Tuning a nanobody against a Mesorhizobium protein

The target is a hydantoinase B/oxoprolinase domain-containing protein from an unclassified Mesorhizobium: MPGVPDEVIRACHDAIESAAAPFGATRVRVSSAGLVRQLSRDTISAPVEVSIDYVRQGSVETRQAPIKCELNATGSVIGLT

The starting nanobody, numbered sequentially along its chain, is: QVQLQESGGGLVQPGGSLRLSCAASGRTSSSDIKSWFRQAPGKEREFVAVAFGSDGLIFYADSVQGRFTVSRDDAKNTVYLQMNSLKPEDTAVYYCAIVKFNNGGRTIMYWGQGTQVTVSA

In silico complex, binder last:
């Protein structure tokens, strides 16, 4: 069972999609990669696996990597590590 | 506030190499998204390379893929662009940029002043 709640996954997805769009990303997929960690009173770290598609001269290339999605107390993404 | 200072530009012959550096100071973090853009005379600024996260999803523009490499040294708050096999069409002012998220989850971009790269015979 993935440890990252669905609402956190969606927030991470939307933030990554928004940040990656200027660089040619066409599709972002995010899934849980472990348990959420409390970094401070107001900040959590959500381990996720990120897959980004982008188009090169009519073909699609995919990049995939683990990323830690950092969120504040209101659920907004404030960093990616 | 964040300040970005590019260096390493210059004049080089086609086929040559240059290494650009971008030193960041102020409110910097390893979670900042680091990137390079360039602007040739009379053209729009265009994306060159970006690195997400500390180990990074790394993307390159098609025109530079296989020739340019982005890397970073978080201890020095510095991002690098190694440019190999340079072509006259790489002539441009190169800009370092970082992307931060604000408390509302929206992105903010900070830009350097740029460094000139000229590739000519």
């Amino acid at each position: 069972m993935p440890g990252v709640p669905d609402e956190v996954i969606r927030a991470c997805h939307d933030a990554i999609e928004s940040a990656a769009a200027p660089f040619g990303a066409t599709r972002v997929r995010v899934s849980s990669a472990g348990l959420v960690r409390q970094l401070s009173r107001d900040t959590i770290s959500a381990p996720v696996e990120v897959s980004i598609d982008y188009v090169r001269q009519g073909s699609v290339e995919t990049r995939q990597a683990p990323i830690k999605c950092e969120l504040n107390a209101t659920g907004s993404v404030i960093g990616l590590t | 506030q964040v300040q970005l200072q590019e260096s390493g530009g210059g004049l080089v012959q086609p086929g040559g190499s240059l290494r650009l550096s971008c030193a960041a100071s102020g409110r910097t973090s390893s979670s900042d998204i680091k990137s390079w853009f360039r602007q040739a005379p009379g053209k729009e600024r265009e994306f060159v390379a970006v690195a997400f996260g500390s180990d990074g999803l790394i993307f390159y523009a098609d025109s530079v893929q296989g020739r340019f490499t982005v890397s970073r040294d978080d201890a020095k708050n510095t991002v690098y662009l190694q440019m190999n096999s340079l072509k006259p069409e790489d002539t441009a002012v190169y800009y370092c940029a970082i992307v931060k998220f604000n408390n509302g989850g929206r992105t903010i971009m900070y830009w350097g002043q740029g460094t000139q790269v000229t590739v000519s015979a």

Every structure and binding effect here is a computer prediction, not a measurement.

With p.Phe52Val/p.Leu57Ser, would the binder hold the target more firmly? No, it is predicted to hold far less firmly. In the starting binder's CDR2, Phe52 rests against target Ala19, Ala20 and Phe23, while Leu57 covers a patch including target Val50, Ile52 and Ile67. The mutant cannot be placed reliably, so its contacts are unknown, but shedding so much nonpolar surface is a plausible cause.

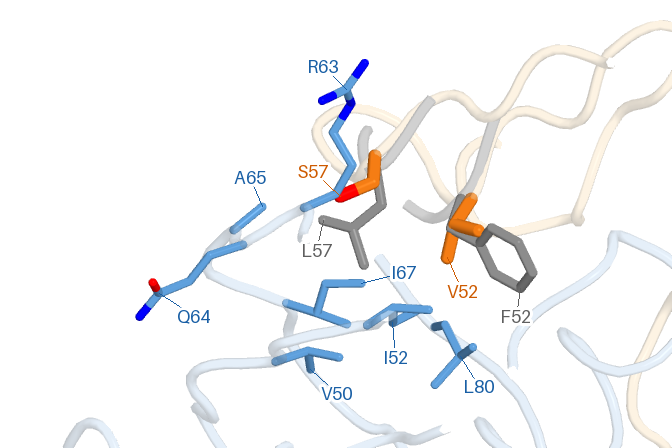
The p.Phe52Val/p.Leu57Ser mutant is laid onto the earlier pose, with old side chains gray, new ones orange and target residues, including Ile52, Arg63 and Ile67, blue. The close-ups each come from a single predicted structure, whose polar contacts are dashed; the text follows the consensus of the predictions, so the two can differ.

Is p.Ser30Pro/p.Phe52Tyr a gain or a loss for binding? In the prediction, it is a wash. Neither serine nor proline at binder position 30 engages the target steadily. Tyr52 keeps an aromatic ring against target Ala20 and Phe23, trades Ala19 for Ile52 and hydrogen bonds to Tyr54. The extra bond brings no net benefit in this pair, and the starting design remains the current lead.

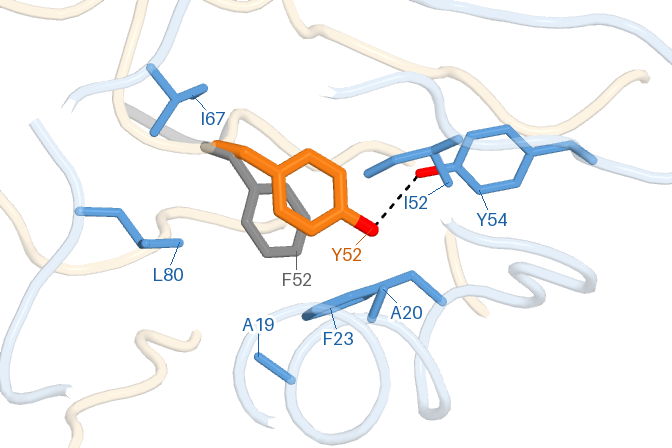
The p.Phe52Tyr substitution is shown with target Ala20, Phe23, Ile52 and Tyr54.

Is binding impaired by p.Ile58Asp/p.Asn103Ser? Not at all; it is predicted to improve, and both substitutions are carried forward. In CDR2, Ile58 only grazes target Arg63, whereas Asp58 makes a backbone hydrogen bond with it and brings a negative charge toward an arginine-bearing surface. In CDR3, Ser103 keeps the backbone hydrogen bond to target Asn72. The new bond is a tempting explanation, but either substitution could contribute.

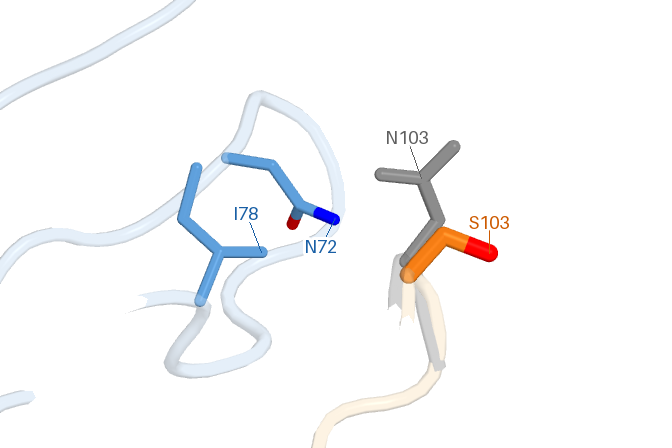
The p.Asn103Ser substitution appears beside target Asn72 and Ile78.

Does p.Val50Ala/p.Phe59Ile enhance affinity, reduce it or leave it alone? It sharply reduces predicted affinity. Binder position 50 still meets target Phe23 as an alanine. The binder's Phe59, however, spans target Tyr54, Arg56, Glu61 and Arg63, and Ile59 reaches only Tyr54. The bond from Asp58 to target Arg63 also disappears. A flat aromatic ring probably suits these tyrosine and arginine side chains better than a branched one.

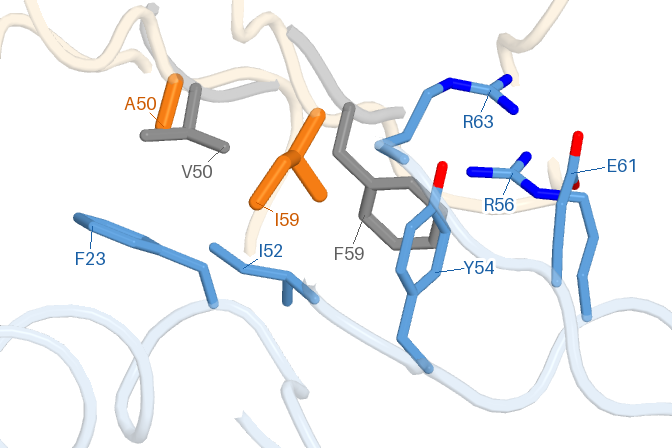
The p.Val50Ala/p.Phe59Ile pair is drawn with target Phe23, Tyr54, Arg56 and Arg63.

Would p.Gly56Ala/p.Gly104Arg give the binder a firmer grip? Yes, the modelled grip is firmer, and this mutant becomes the current lead. Before and after, binder position 56 only skims target Arg63, Gln64 and Ala65, and position 104 only skims target Ser76. Elsewhere, binder Phe101 gains target Gly79, while Thr107 loses a hydrogen bond to target Ser18. These contacts do not explain the improvement, though replacing flexible glycines may steady the loops.

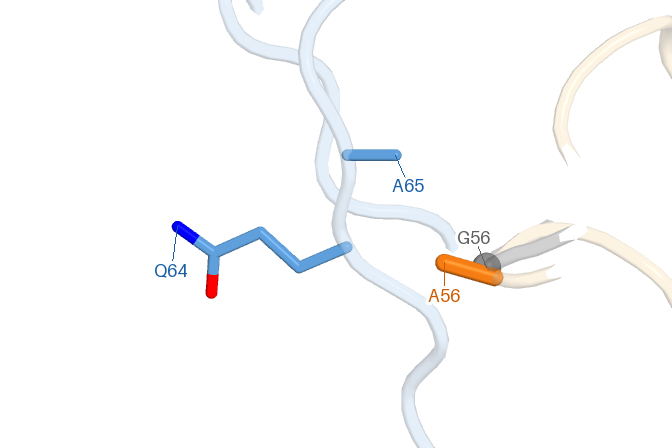
The p.Gly56Ala substitution is shown near target Gln64 and Ala65.

Does binding gain or lose from p.Phe52Leu/p.Phe101Ile? The predicted loss is large. In CDR3, Phe101 bridges target helix residues Ala15 and Ala19 and the stretch from Val77 to Leu80; Ile101 retains only Ala15. Leu52 hardly reaches the patch its predecessor occupies, and binder Ile33, Ser35 and Phe37 all lose target Phe23. Removing both rings seems to loosen the hydrophobic core of the interface.

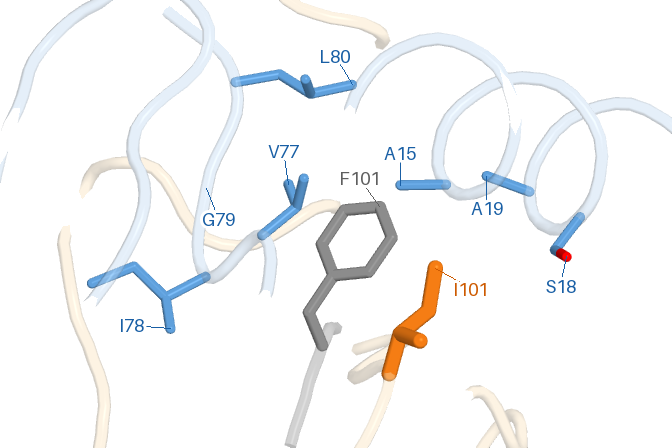
The p.Phe101Ile substitution is drawn with target Ala15, Ala19 and Val77 through Leu80.

Does p.Ser31Asp/p.Arg104His impair binding? Yes, predicted binding weakens. In CDR1, Ser31 lies against target Gly79 and Leu80. Asp31 touches target Leu80 and Thr81 but sits close to Glu70, where the two negative charges may repel. His104 stays as marginal to target Ser76 as the arginine, although losing that positive charge could also matter.

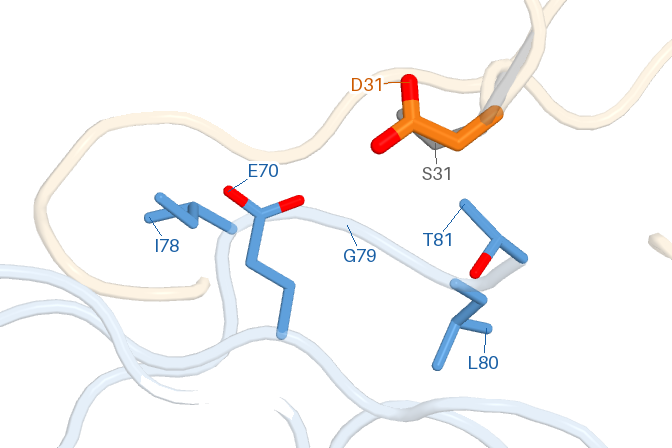
The p.Ser31Asp substitution appears with target Glu70, Gly79, Leu80 and Thr81.

Is p.Asp58Thr/p.Thr107Leu affinity-enhancing, affinity-reducing or neutral? It is computed to be strongly affinity-reducing. Thr58 keeps the backbone hydrogen bond to target Arg63, and Leu107 in CDR3 still meets target Ser18 and Ala19, so direct contacts say little. Other packing shifts, with binder Phe52 losing target Ile52 and Phe59 losing target Arg56. Removing a negative charge near the target's arginines and adding bulk against its helix are both possible costs.

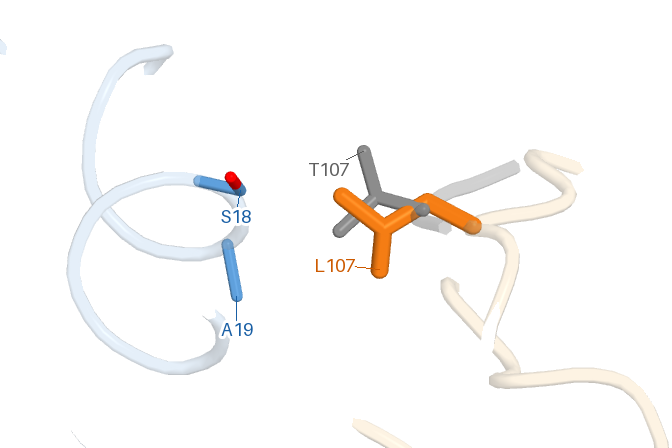
The p.Thr107Leu substitution is shown against target Ser18 and Ala19.

Would the binder hold on more tightly with p.Ser35Phe/p.Asn102Met? No, it is expected to hold far less tightly. Binder Ser35 is among the residues surrounding target Phe23. Phe35 keeps that contact and adds target Pro22, but binder Ile33 and Phe37 lose Phe23, suggesting that the large ring crowds the pocket. Binder position 102 stays peripheral, near target Val77.

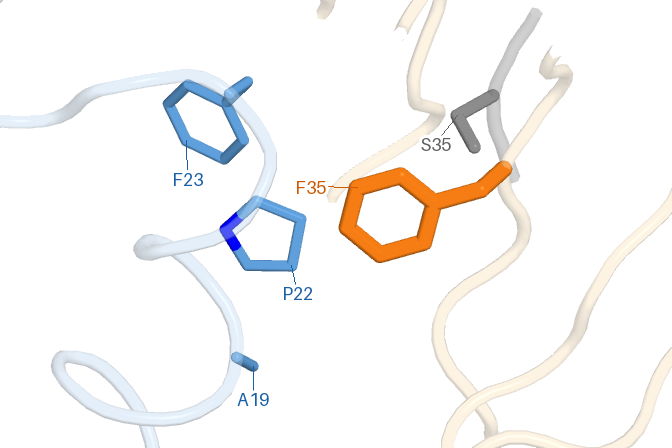
The p.Ser35Phe substitution is drawn with target Ala19, Pro22 and Phe23.

Should p.Phe59Asp/p.Met109Trp count as a gain or a loss? It is a heavy loss in the prediction. Asp59 still touches target Tyr54 and forms salt bridges with Arg56 and Arg63 in place of the ring's packing. Trp109 in CDR3 meets target Pro22 and Phe23, as the methionine does. Charge pairing may be a poor substitute for an aromatic face here, though the bulky tryptophan could share the blame.

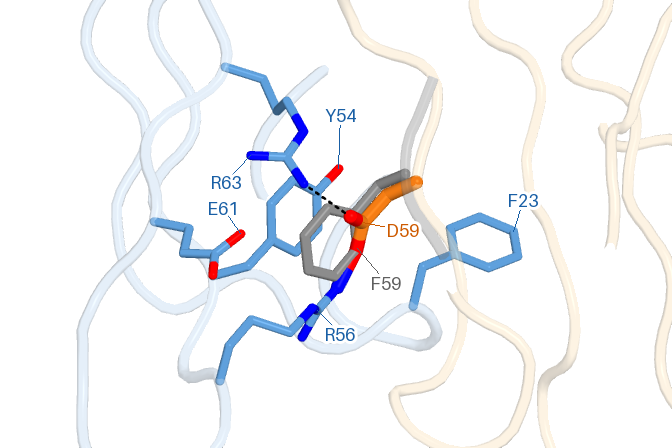
The p.Phe59Asp substitution appears among target Tyr54, Arg56, Glu61 and Arg63.

Is binding harmed by p.Ala56Gly/p.Val99Leu? Yes, it is predicted to suffer. In CDR3, Val99 touches target Ala19 and Phe23, while Leu99 keeps only Ala19. The restored Gly56 remains at the fringe, near target Arg63 and Gln64, and binder Phe101 loses target Gly79. Reduced packing or a more flexible CDR2 could be responsible; this mutant cannot separate them.

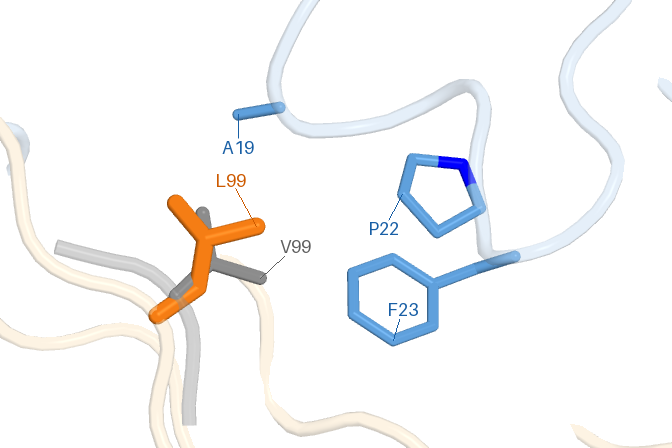
The p.Val99Leu substitution is shown with target Ala19, Pro22 and Phe23.

Does p.Phe101Ile/p.Arg104Tyr raise affinity, lower it or neither? It lowers computed affinity. Ile101 holds target Val77, Ile78 and Leu80 but gives up Ala15, Ala19 and Gly79, while Tyr104, like the arginine, merely brushes target Ser76. In both mutants containing it, Ile101 reaches just one side of the site, which suggests it is too small to bridge helix and strand.

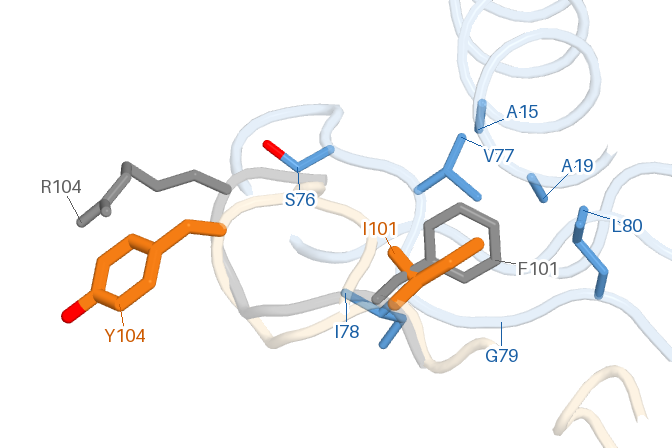
The p.Phe101Ile/p.Arg104Tyr pair is drawn with target Ala15, Ala19 and Ser76 through Leu80.

Would p.Val99Leu/p.Asn102Asp strengthen the binder's hold? No, the predicted hold is about as firm as before, and the current lead stays. Leu99 again keeps target Ala19 and loses Phe23, while Asp102 remains on the edge of target Val77 and Ile78. This hints that Gly56 is the liability in the earlier Leu99 mutant, unless Asp102 is offsetting a cost here.

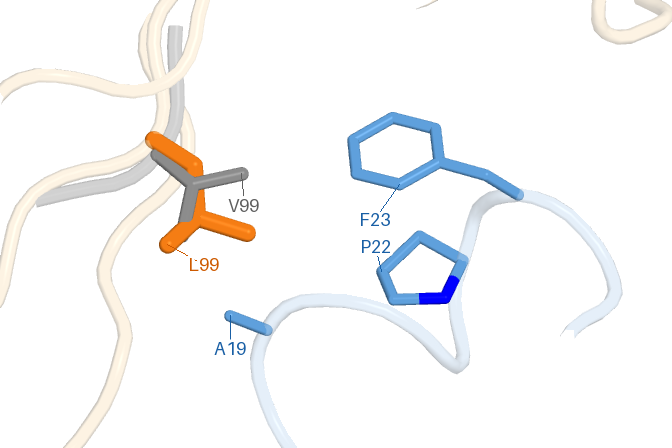
Target Ala19, Pro22 and Phe23 are drawn around this mutant's p.Val99Leu substitution.

Is p.Gly53Ser/p.Val99Leu a gain or a loss? It is a predicted gain, and both substitutions join the current lead. In CDR2, Gly53 has no stable contact, whereas Ser53 sits against target Thr81 and hydrogen bonds to its backbone. Leu99 once more touches only target Ala19. Since neither earlier Leu99 mutant improves, the serine is the likelier contributor, though it is not tested alone.

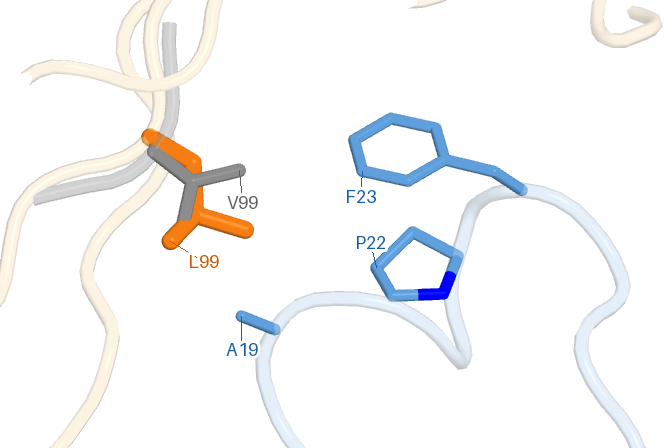
The p.Val99Leu substitution appears beside target Ala19, Pro22 and Phe23.

Does p.Ser53Gly/p.Thr107Leu weaken binding? Yes, modelled binding is weaker. Returning binder position 53 to glycine removes both the packing and the hydrogen bond with target Thr81. Leu107 keeps target Ser18 and Ala19, while binder Met109 loses target Pro22. The result fits a useful role for Ser53, but both mutants carrying Leu107 do poorly, so either substitution may hurt.

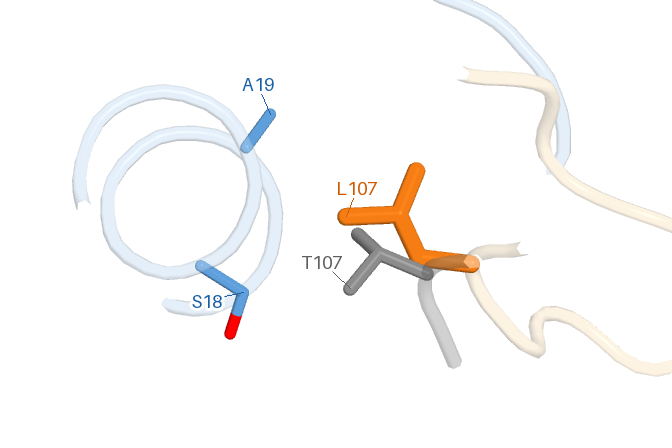
Target Ser18 and Ala19 are shown next to the p.Thr107Leu substitution.

Is p.Ser103Tyr/p.Gly105Leu enhancing, reducing or neutral for affinity? It reduces predicted affinity. Tyr103 loses the backbone hydrogen bond to target Asn72, and Leu105 loses the glycine's faint contact with target Ser76 and Val77. Neither finds a steady new partner, and binder Phe52 parts from target Ala20 and Phe23. The larger side chains may reshape CDR3 and shift how the binder sits.

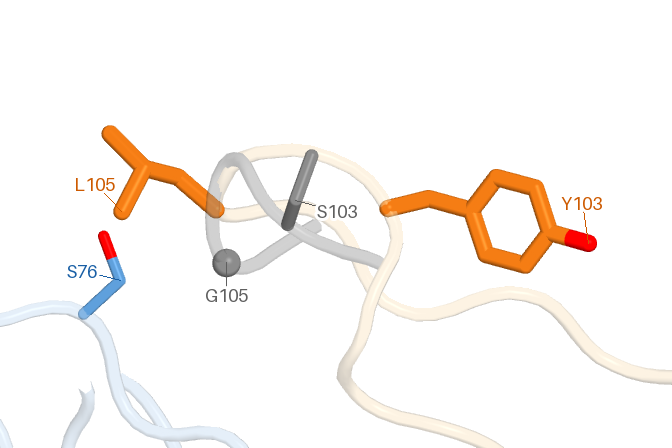
The p.Ser103Tyr/p.Gly105Leu pair is shown near target Ser76, with the old binder laid onto the new pose.

With p.Ser53Thr/p.Leu57Phe, would the binder grip more firmly? No, less firmly, according to the prediction. Phe57 keeps the leucine's contacts with target Arg63, Gln64 and Ala65, adds Val50, Ile52 and Ile67, and makes a backbone hydrogen bond with Tyr54. However, Thr53 touches target Thr81 without the serine's hydrogen bond, binder Phe52 loses target Ile52, and Phe59 loses target Arg63. These losses may outweigh the new packing.

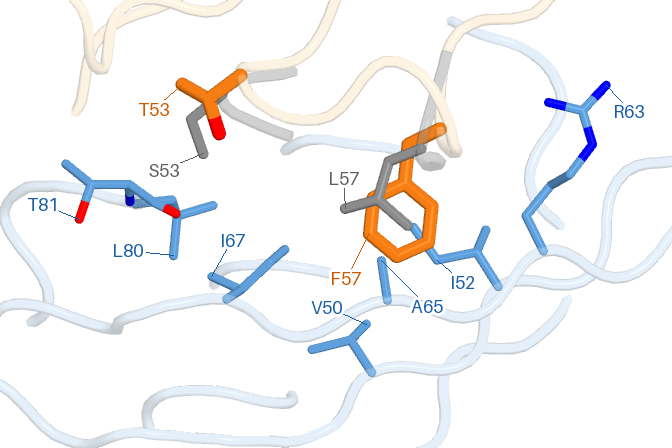
The p.Ser53Thr/p.Leu57Phe pair is drawn with target Val50, Ile52, Arg63, Ile67 and Thr81.

The best design overall carries p.Gly53Ser/p.Gly56Ala/p.Ile58Asp/p.Val99Leu/p.Asn103Ser/p.Gly104Arg. Its interface is modelled with confidence, and it is predicted to bind far better than the starting nanobody.

Its sequence is: QVQLQESGGGLVQPGGSLRLSCAASGRTSSSDIKSWFRQAPGKEREFVAVAFSSDALDFYADSVQGRFTVSRDDAKNTVYLQMNSLKPEDTAVYYCAILKFNSRGRTIMYWGQGTQVTVSA

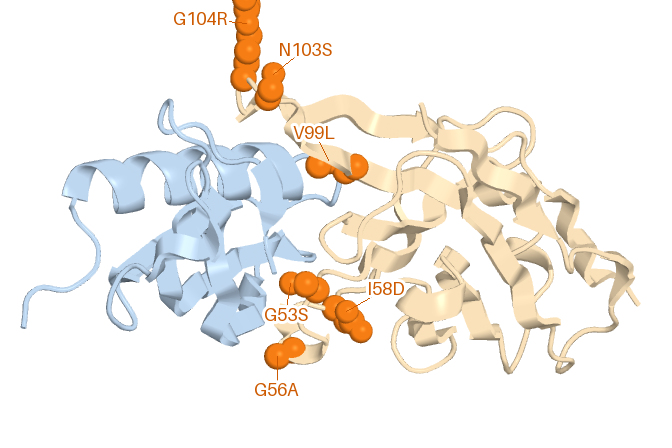
The whole final complex has the target in pale blue, the binder in pale orange and the side chains that differ from the start as orange spheres.

Against this target, the predictions favor aromatic rings at binder positions 52, 59 and 101. Phenylalanine, or apparently tyrosine, at 52 meets target Ala20, Phe23 and Ile52. Phe59 lies across target Tyr54, Arg56 and Arg63, and Phe101 joins the target's helix to the stretch from Val77 to Leu80. Binder Ile33, Ser35, Phe37, Phe47 and Val50 cradle target Phe23, and leucine fares best of the residues tried at binder position 57.

Around that core, the predictions favor polar links from binder to target: Ser53 to Thr81, Asp58 to Arg63, Ser103 to Asn72, and framework Asp62 and Gln65 to Arg56. Binder Ala56 and Arg104 are favored together despite little direct contact. Because substitutions come in pairs, the warnings are inferences: avoid trading the binder's key rings for aliphatic or charged side chains, adding bulk at its positions 35, 103, 105 or 107, and placing an acid at position 31 near target Glu70.